Researcher: How does an antibody grip a largely helical surface where tryptophans and other greasy side chains lie right beside charged ones? It has to cover the former without leaving the latter short of partners. Our target is a BON domain-containing protein from Chloroflexota, possibly just one domain of it.

Target: MINKSRYEIRIKGNLDQRWQDWFEGLLLENQDNGEVLLSGSLDDQAALFGVLSIIRDLNLTLISVNVETIIPEEN

Starting Fv: VH: QVQLEQSGAEVKKPGSSVKVSCKASGPTSKMGILSWVRQAPGQGLEWMGRIIEFINTANYAQKFQGRVTFTADKSTATSYMELRSLKSEDTAVYYCARKDYRGSVHGLNVWGLGTTVTVSS VL: DIVMTQSPLSLPVIPGEPASISCRSSQSLYDSIFGDLLDWYLQKPGQSPQLLIYLASNRASGVPDRFSGSGSGTDFTLTISRVEAEDVGVYYCLQSFQVTALTFGGGTKLEIK

Predicted complex (target, then binder):
């Protein structure tokens, strides 16, 4: 199995849904509280930096980045 | 070919306006953030500004503030740069450029071929 | 606006010898997430600019390893370890620290002696 990390990235404001195609592996959700949630799995840190670069270039306020490494479990 | 397709060369008189187009063609038709860069003959590159195409919101370099307008047409995936009150020193090649955010690359890595604008009487 | 100063303006070189181009910014380009927000471009004669180096030291795809970027903060250097004839053109640095006010350096013309 290939290990991926799950991310939850919170941004102040909103994003046009067409940015969805730029965030491969993340679901873009504009929330009622005036925040954007990007959530899902990314293959590596290069993919993460691409996402963060878009956020910076849009001059958006990054609220948080939360990460959890997805580790397969035996059952 | 995947590229940014720009409109053809223009010859303009002083005091007039020019509108240069830039269309994403080929397999990437995504709009995002587009920069406009110009280069006068024998001179360096000069960043004119950028547009966040999806919301038609632009930032202009101070030198061009008040004379330039960027717009985007979502339905045609085409963005425009209009420069008004043209002067001879506006004679230049005008480029559109953007980042391709895929992977770890940072920087303007997708460029149009340029549009030559000549301002003469 | 951040002022970008390149030197030299013109750089004649003998093929096979190294070349070094300097770029200085009027303020730090360091970002706590991305590092130094400084990119290098080459414009070959008759062509659009092409990205060589991003974030001070990372080679863009297809760029030969004889090109390297170094420096931090306000002082940056592009080095070509062994200049080849196809390296002629004008080199530009670009800061993207201010995402709404990008500025290019003035350019360095590399030419064969």
């Amino acid at each position: 199995m290939i290990n991926k990390s799950r991310y939850e990235i919170r941004i102040k404001g909103n994003l046009d849904q067409r940015w969805q195609d730029w965030f491969e592996g993340l679901l873009l959700e504009n929330q009622d509280n005036g925040e954007v949630l990007l959530s899902g799995s990314l293959d590596d840190q290069a993919a993460l930096f691409g996402v963060l670069s878009i956020i910076r270039d849009l001059n958006l306020t990054l609220i948080s980045v939360n990460v959890e490494t997805i580790i397969p479990e035996e059952n | 070919q995947v590229q940014l397709e720009q409109s053809g060369a223009e010859v303009k008189k002083p005091g007039s306006s020019v509108k240069v187009s830039c269309k994403a063609s080929g397999p990437t038709s995504k709009m995002g953030i587009l920069s406009w860069v110009r280069q006068a003959p024998g001179q360096g590159l000069e960043w004119m500004g950028r547009i966040i195409e999806f919301i038609n919101t632009a930032n202009y370099a101070q030198k061009f503030q008040g004379r330039v307008t960027f717009t985007a047409d979502k339905s045609t995936a085409t963005s425009y740069m209009e420069l008004r009150s043209l002067k001879s020193e506006d004679t230049a090649v005008y480029y559109c450029a953007r980042k391709d955010y895929r992977g770890s690359v940072h920087g303007l890595n997708v460029w149009g071929l340029g549009t030559t604008v000549t301002v003469s009487s | 606006d951040i002022v970008m100063t390149q030197s030299p303006l013109s750089l004649p070189v003998i093929p096979g010898e190294p070349a070094s181009i300097s770029c200085r910014s009027s303020q730090s380009l360091y970002d706590s997430i991305f590092g130094d927000l400084l990119d290098w471009y080459l414009q070959k004669p008759g062509q659009s600019p092409q990205l060589l180096i991003y974030l001070a030291s990372n080679r863009a795809s297809g760029v030969p390893d004889r090109f390297s970027g170094s420096g931090s903060g306000t002082d940056f250097t592009l080095t070509i370890s062994r200049v080849e004839a196809e390296d002629v053109g004008v080199y530009y640095c670009l800061q993207s620290f201010q995402v709404t006010a990008l500025t290019f350096g003035g350019g360095t013309k590399l030419e064969i002696k």

Modeller: The structures and binding outcomes here are all computed, and none has been measured. H: and L: mark the antibody's heavy and light chains, each numbered sequentially, and target residues have no prefix. Every trial is compared with the template, the best design so far.

Researcher: H:S104 in CDR-H3 only grazes A46. Is the H:S104G variant predicted to bind worse than the starting template?

Modeller: No, better, so it becomes the template. Glycine also just grazes A46, so contacts don't explain the gain. Its backbone freedom may help the loop settle.

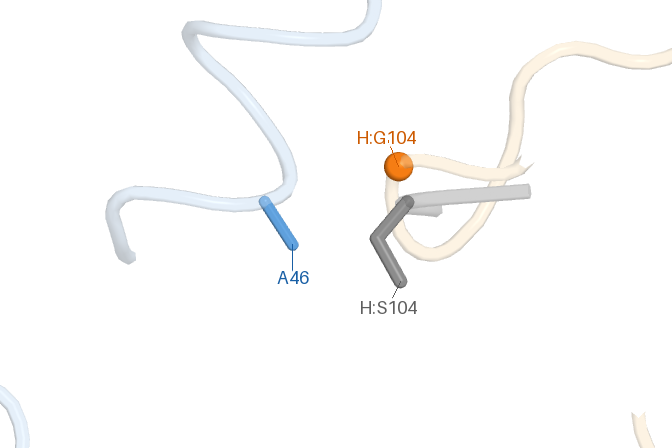
H:S104G near A46, with the old side chain gray, the new one orange and the target blue. In every panel, a dashed line is a polar contact in that particular model; the text goes by what most predictions agree on, which may be fewer bonds.

Researcher: H:I33 rests on W19, D57 and L58, H:F54 covers D16, R18 and W19, and the L:S96 backbone hydrogen-bonds to R56. What's the verdict on H:I33F/H:F54S/L:S96V?

Modeller: Unfavourable, with weaker predicted binding. L:V96 keeps the backbone bond, but H:F33 trades W19 for W22, H:S54 hardly reaches the target, and H:M31 loses its backbone bond to W22. Removing the ring at H:54 plausibly costs packing, though the swaps can't be separated.

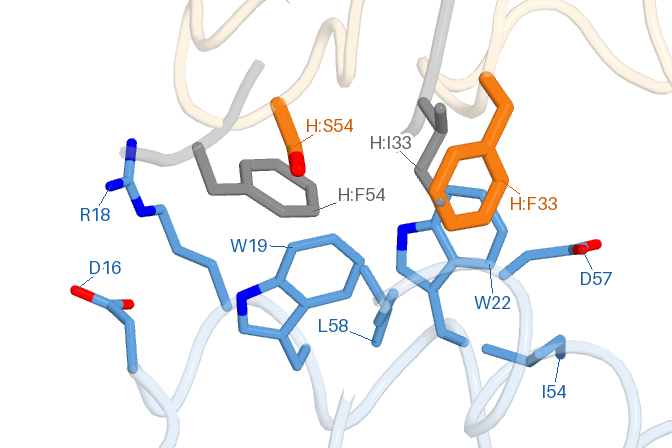
H:I33F/H:F54S with D16, R18, W19, W22, D57 and L58.

Researcher: H:G104, H:H106 and L:L37 only brush A46, S53 and R56, respectively. How's binding affected by H:G104H/H:H106L/L:L37E?

Modeller: Negatively, in the prediction. H:H104 meets A46, H:L106 meets S53, and L:E37 forms a salt bridge with R56. But L:S96 loses its bond to R56 and H:K99 its packing on D57, so the new contacts may displace more useful ones.

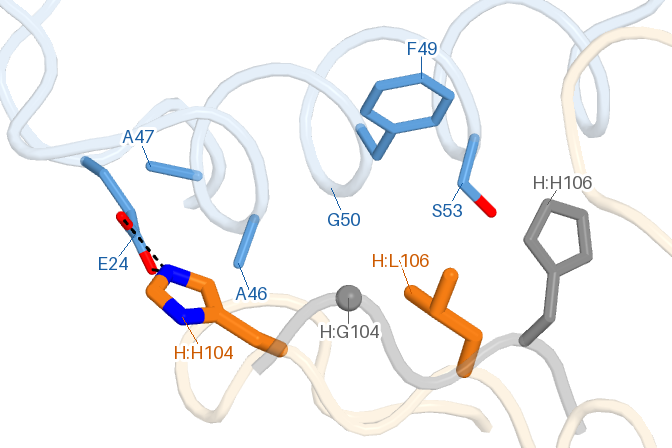
H:G104H/H:H106L near A46, F49, G50 and S53.

Researcher: H:I52 contacts L58, and L:S96 holds R56 by its backbone. H:Y101 lies against W22, S53, I54 and D57, hydrogen-bonding to the last. Does H:I52V/H:Y101L/L:S96H bind worse than the template?

Modeller: Yes, it's predicted to be far worse. H:V52 and L:H96 preserve their contacts, while H:L101 retains only I54. I suspect the missing tyrosine, whose ring and hydroxyl serve both the greasy and the charged parts of the site.

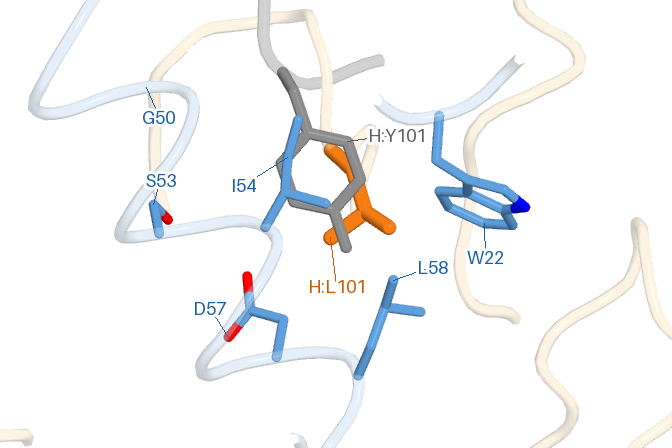
H:Y101L among W22, S53, I54 and D57.

Researcher: L:V99 in CDR-L3 sits against R56, D57 and N59. What's the verdict on L:V99P?

Modeller: Neutral. Predicted binding is about the same, and the template stays. Proline keeps only D57, while L:I33 picks up F49, which may compensate.

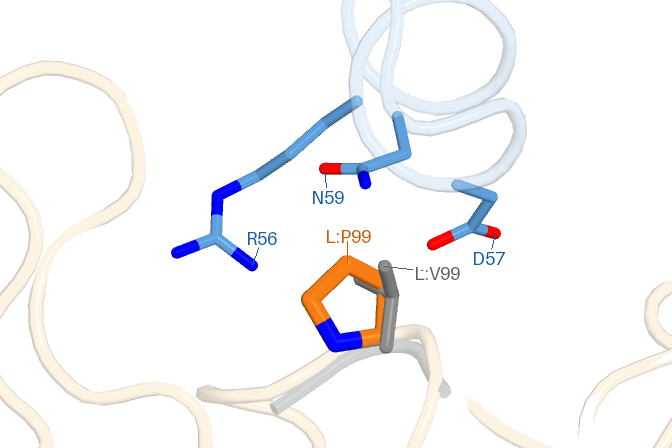
L:V99P beside R56, D57 and N59.

Researcher: H:K99 packs against D57 and forms a salt bridge with it. H:D100 skims W22, and L:L37 skims R56. How's binding affected by H:K99L/H:D100N/L:L37F?

Modeller: Very negatively, as modelled. L:F37 reaches R56 and H:H106 bonds to D57, but H:N100 has no lasting contact, and two salt bridges vanish: H:K99 to D57 and L:D31 to R56. Losing those charge partners probably outweighs the gains.

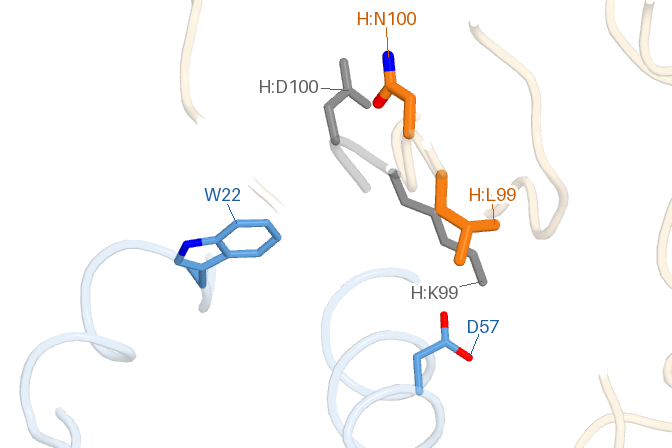
H:K99L/H:D100N with W22 and D57.

Researcher: H:I33 spans W19, D57 and L58, while H:D100 and L:L37 are marginal at W22 and R56. Is H:I33F/H:D100E/L:L37P worse than the template?

Modeller: Yes, weaker binding is expected. H:F33 keeps all three neighbours, L:P37 meets R56, and H:E100 makes no stable contact. H:F54 leaves D16, and H:M31 loses its bond to W22, as it did in the other trial with H:I33F. The bulky ring may shift CDR-H1, but it's never tried alone.

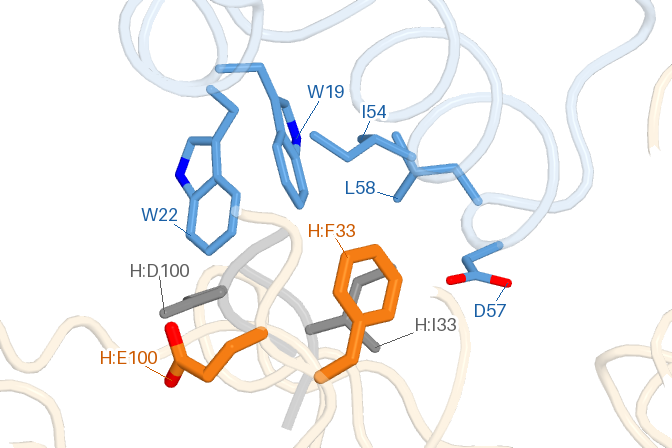
H:I33F/H:D100E near W19, W22, D57 and L58.

Researcher: H:K30 leans on W22 and bonds to the D21 backbone. H:Y101 spans W22, S53, I54 and D57, and H:H106 grazes S53. What's the verdict on H:K30R/H:Y101F/H:H106W?

Modeller: Strongly unfavourable, with much weaker predicted binding. Arginine preserves the lysine's contacts, and H:W106 lies against S53. H:F101 loses W22, S53 and, lacking a hydroxyl, the bond to D57. That again suggests the tyrosine matters, without isolating it.

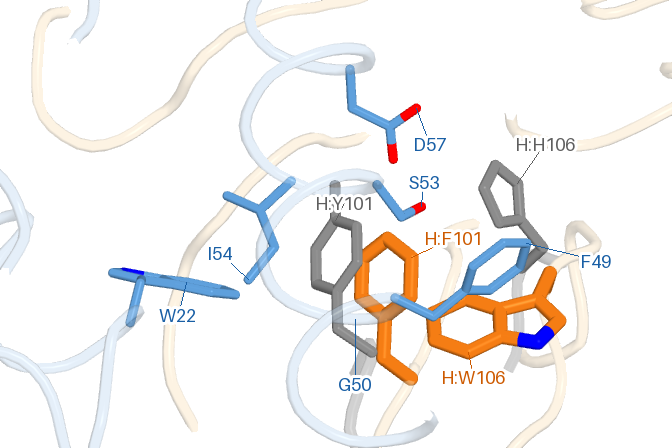
H:Y101F/H:H106W with W22, S53, I54 and D57.

Researcher: H:I55, H:H106 and L:L37 make only glancing contact with D16, S53 and R56, respectively. How's binding affected by H:I55D/H:H106Y/L:L37I?

Modeller: Positively, in the prediction, and all three swaps join the template. H:Y106 packs against S53 and D57 and hydrogen-bonds to both R56 and D57. L:I37 meets R56, L:L55 gains F49, and H:D55 has no persistent contact. Tyrosine's hydroxyl can donate and accept hydrogen bonds, which should suit adjacent opposite charges, though the credit belongs to the set.

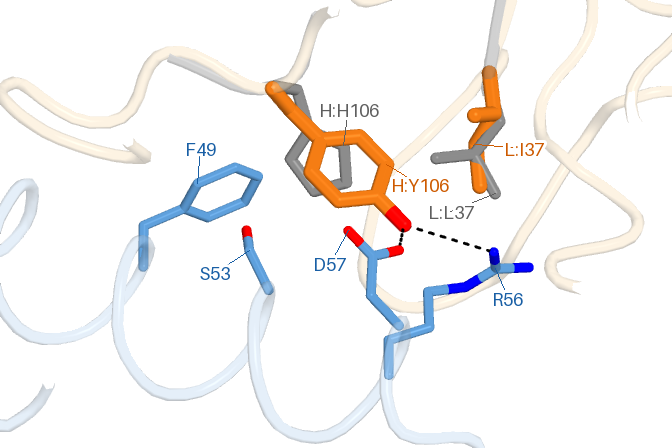
H:H106Y/L:L37I with F49, S53, R56 and D57.

Researcher: H:I52 in CDR-H2 rests on L58. Does H:I52W bind worse than this template?

Modeller: Yes, it's predicted to. Tryptophan keeps L58 and adds a bond to the D57 backbone, so the contacts don't account for the drop. It may be too bulky here.

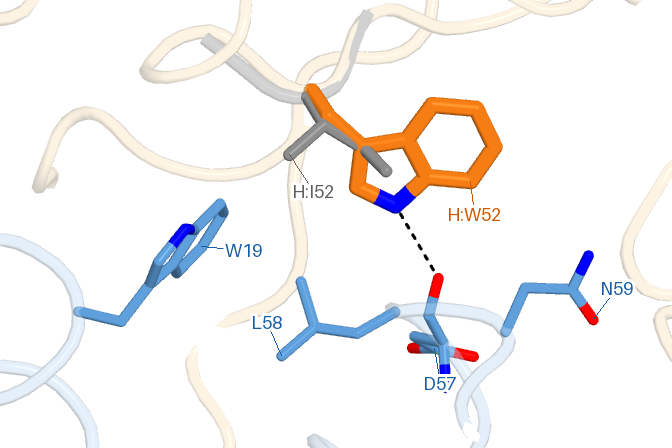
H:I52W near W19, D57, L58 and N59.

Researcher: H:Y106 covers S53 and D57 and bonds to R56 and D57. What's the verdict on H:Y106W?

Modeller: Unfavourable, as computed. Tryptophan lies against S53 and R56 but makes neither hydrogen bond. L:S96 also loses its bond to R56, and L:L55 leaves F49. This single swap suggests that a large ring can't replace tyrosine's shape and hydroxyl.

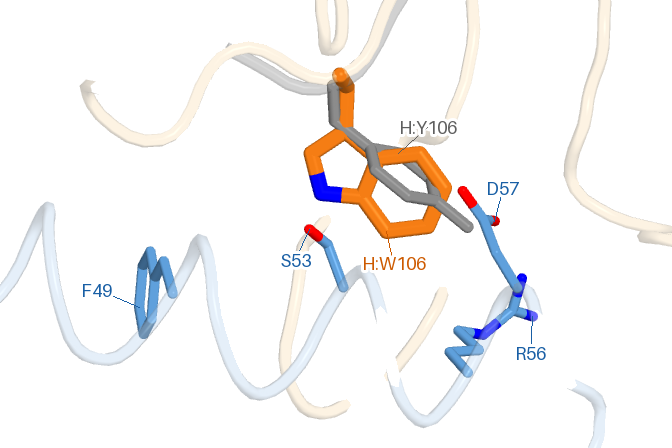
H:Y106W beside F49, S53, R56 and D57.

Researcher: H:G32 in CDR-H1 scarcely contacts W19 and W22. How's binding affected by H:G32S?

Modeller: Negatively, in the model, even though serine packs against both tryptophans. The contacts offer no explanation. Perhaps the loop needs a backbone shape that glycine adopts most easily.

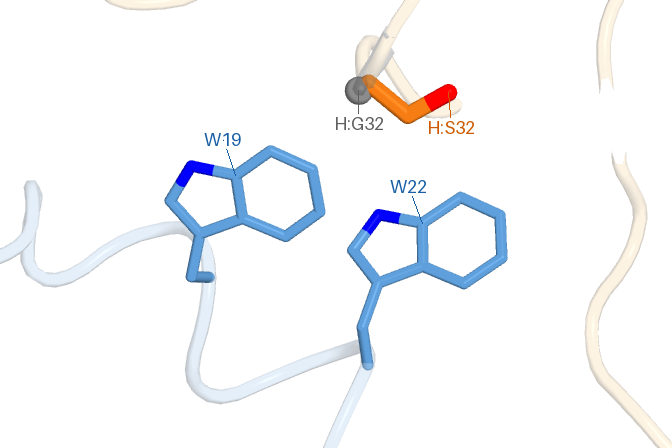
H:G32S beside W19 and W22.

Researcher: L:I33 in CDR-L1 has no consistent target contact. Is L:I33V worse than the template?

Modeller: No, they're predicted to be comparable, and the template stays. Valine just brushes F49, so this position seems peripheral.

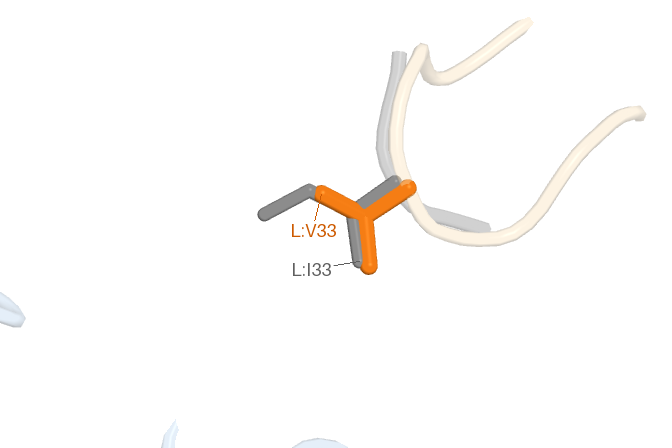
L:I33V, with no target residue near enough to draw.

Researcher: H:G32 grazes the tryptophans, H:R50 bonds to the D57 backbone, and L:F34 covers F49, L52, S53 and R56. What's the verdict on H:G32T/H:R50E/L:F34K?

Modeller: Very unfavourable, with far weaker predicted binding. H:T32 only skims W22, and CDR-H1 loses its bonds to D21 and W22. H:E50 gives up the bond to D57 and puts an acid near an acid. L:K34 bonds to S53 but abandons the greasy F49 and L52. Any of these could contribute.

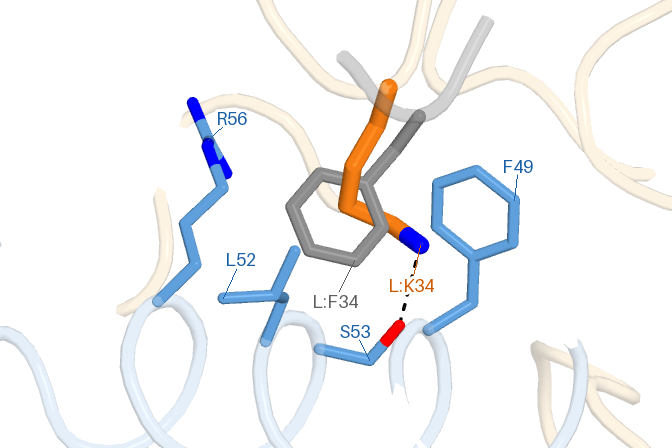
L:F34K with F49, L52, S53 and R56.

Researcher: H:G32 lightly touches W19 and W22, H:K99 pairs with D57, and the L:S96 backbone holds R56. How's binding affected by H:G32V/H:K99Y/L:S96Q?

Modeller: It's predicted to fall sharply. H:V32 meets both tryptophans and L:Q96 keeps the backbone bond, but H:Y99 offers D57 packing without a counter-charge. H:K30 gains a salt bridge with E24, while H:M31 loses its W22 bond and H:I33 leaves W19 and L58. A displaced CDR-H1 and the missing lysine are both plausible causes.

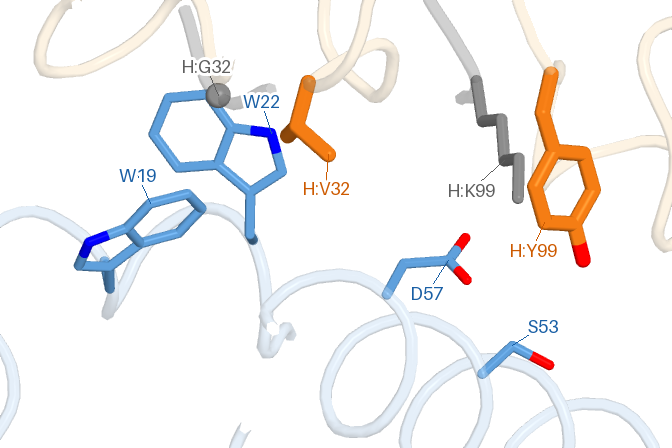
H:G32V/H:K99Y with W19, W22, S53 and D57.

Researcher: H:I52 contacts L58, L:I37 contacts R56, and L:V99 spans R56, D57 and N59. Is H:I52M/L:I37Y/L:V99G worse than the template?

Modeller: Yes, far worse in the prediction. Methionine keeps L58. L:Y37 bonds to R56, but L:D31 loses its salt bridge there, possibly crowded out. L:G99 barely reaches R56, and unlike the tolerated proline, it leaves D57 too.

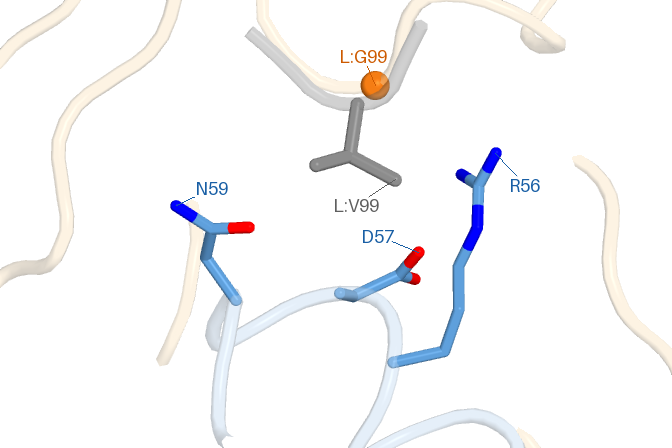
L:V99G near R56, D57 and N59.

Researcher: The H:M31 backbone bonds to W22, H:G32 grazes both tryptophans, and H:D55 has no regular contact. What's the verdict on H:M31I/H:G32N/H:D55I?

Modeller: Unfavourable, with weaker expected binding. H:I55 finds W19, but H:I31 loses the W22 bond, H:N32 has no firm contact, and H:K30 releases D21. CDR-H1 seems disturbed, as it does in the other combinations that replace this glycine.

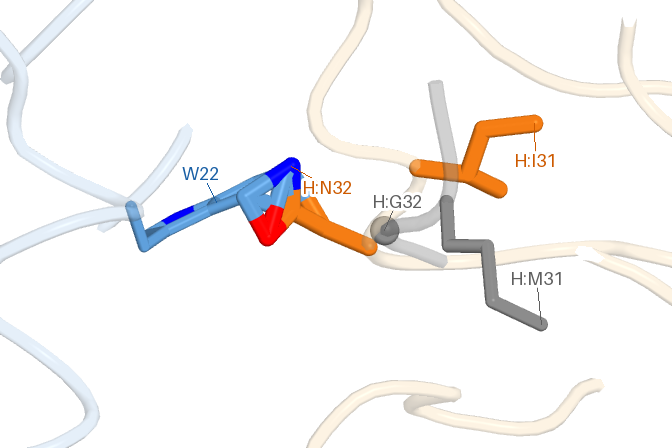
H:M31I/H:G32N near W22, with the old binder laid onto the new pose.

Researcher: Which design is best overall?

Modeller: The template carrying H:I55D/H:S104G/H:H106Y/L:L37I. It's predicted to bind far better than the start, with a confidently modelled interface.

Final Fv: VH: QVQLEQSGAEVKKPGSSVKVSCKASGPTSKMGILSWVRQAPGQGLEWMGRIIEFDNTANYAQKFQGRVTFTADKSTATSYMELRSLKSEDTAVYYCARKDYRGGVYGLNVWGLGTTVTVSS VL: DIVMTQSPLSLPVIPGEPASISCRSSQSLYDSIFGDILDWYLQKPGQSPQLLIYLASNRASGVPDRFSGSGSGTDFTLTISRVEAEDVGVYYCLQSFQVTALTFGGGTKLEIK

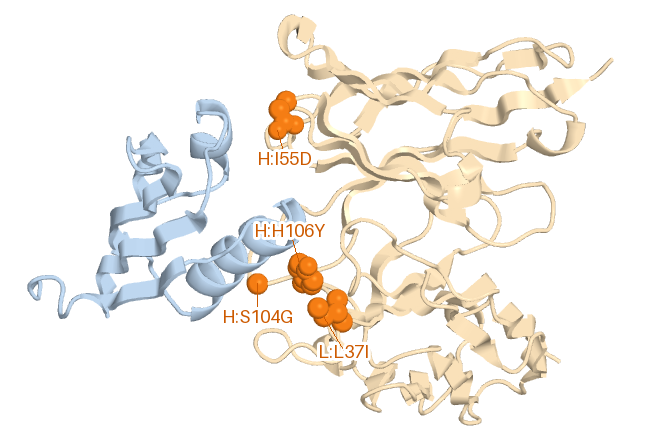
The final complex, with the target pale blue, the binder pale orange and the side chains that differ from the start as orange spheres.

Researcher: So what does this target want from a binder?

Modeller: The predictions favour surrounding R56 and D57 with partners. D57 takes a positive charge from H:K99, hydrogen bonds from H:Y101 and H:Y106, and a bond to its backbone from H:R50. R56 takes a negative charge from L:D31, packing from L:I37, and bonds from H:Y106 and the backbones of L:S96 and L:F97.

Around them, the models favour aromatic cover, with L:F34 over F49 and L52, H:Y101 over W22 and I54, and H:F54 over R18 and W19. Moderate aliphatic side chains suit H:33 and H:52, beside L58. Glycine is preferred at H:104 and at H:32, next to where H:K30 and H:M31 hold D21 and W22.

They disfavour tryptophan at H:52 or H:106 and serine at H:32. Less certainly, since those swaps come in groups, avoid removing H:Y101 or the charge partners, or adding contacts that displace existing bonds to R56.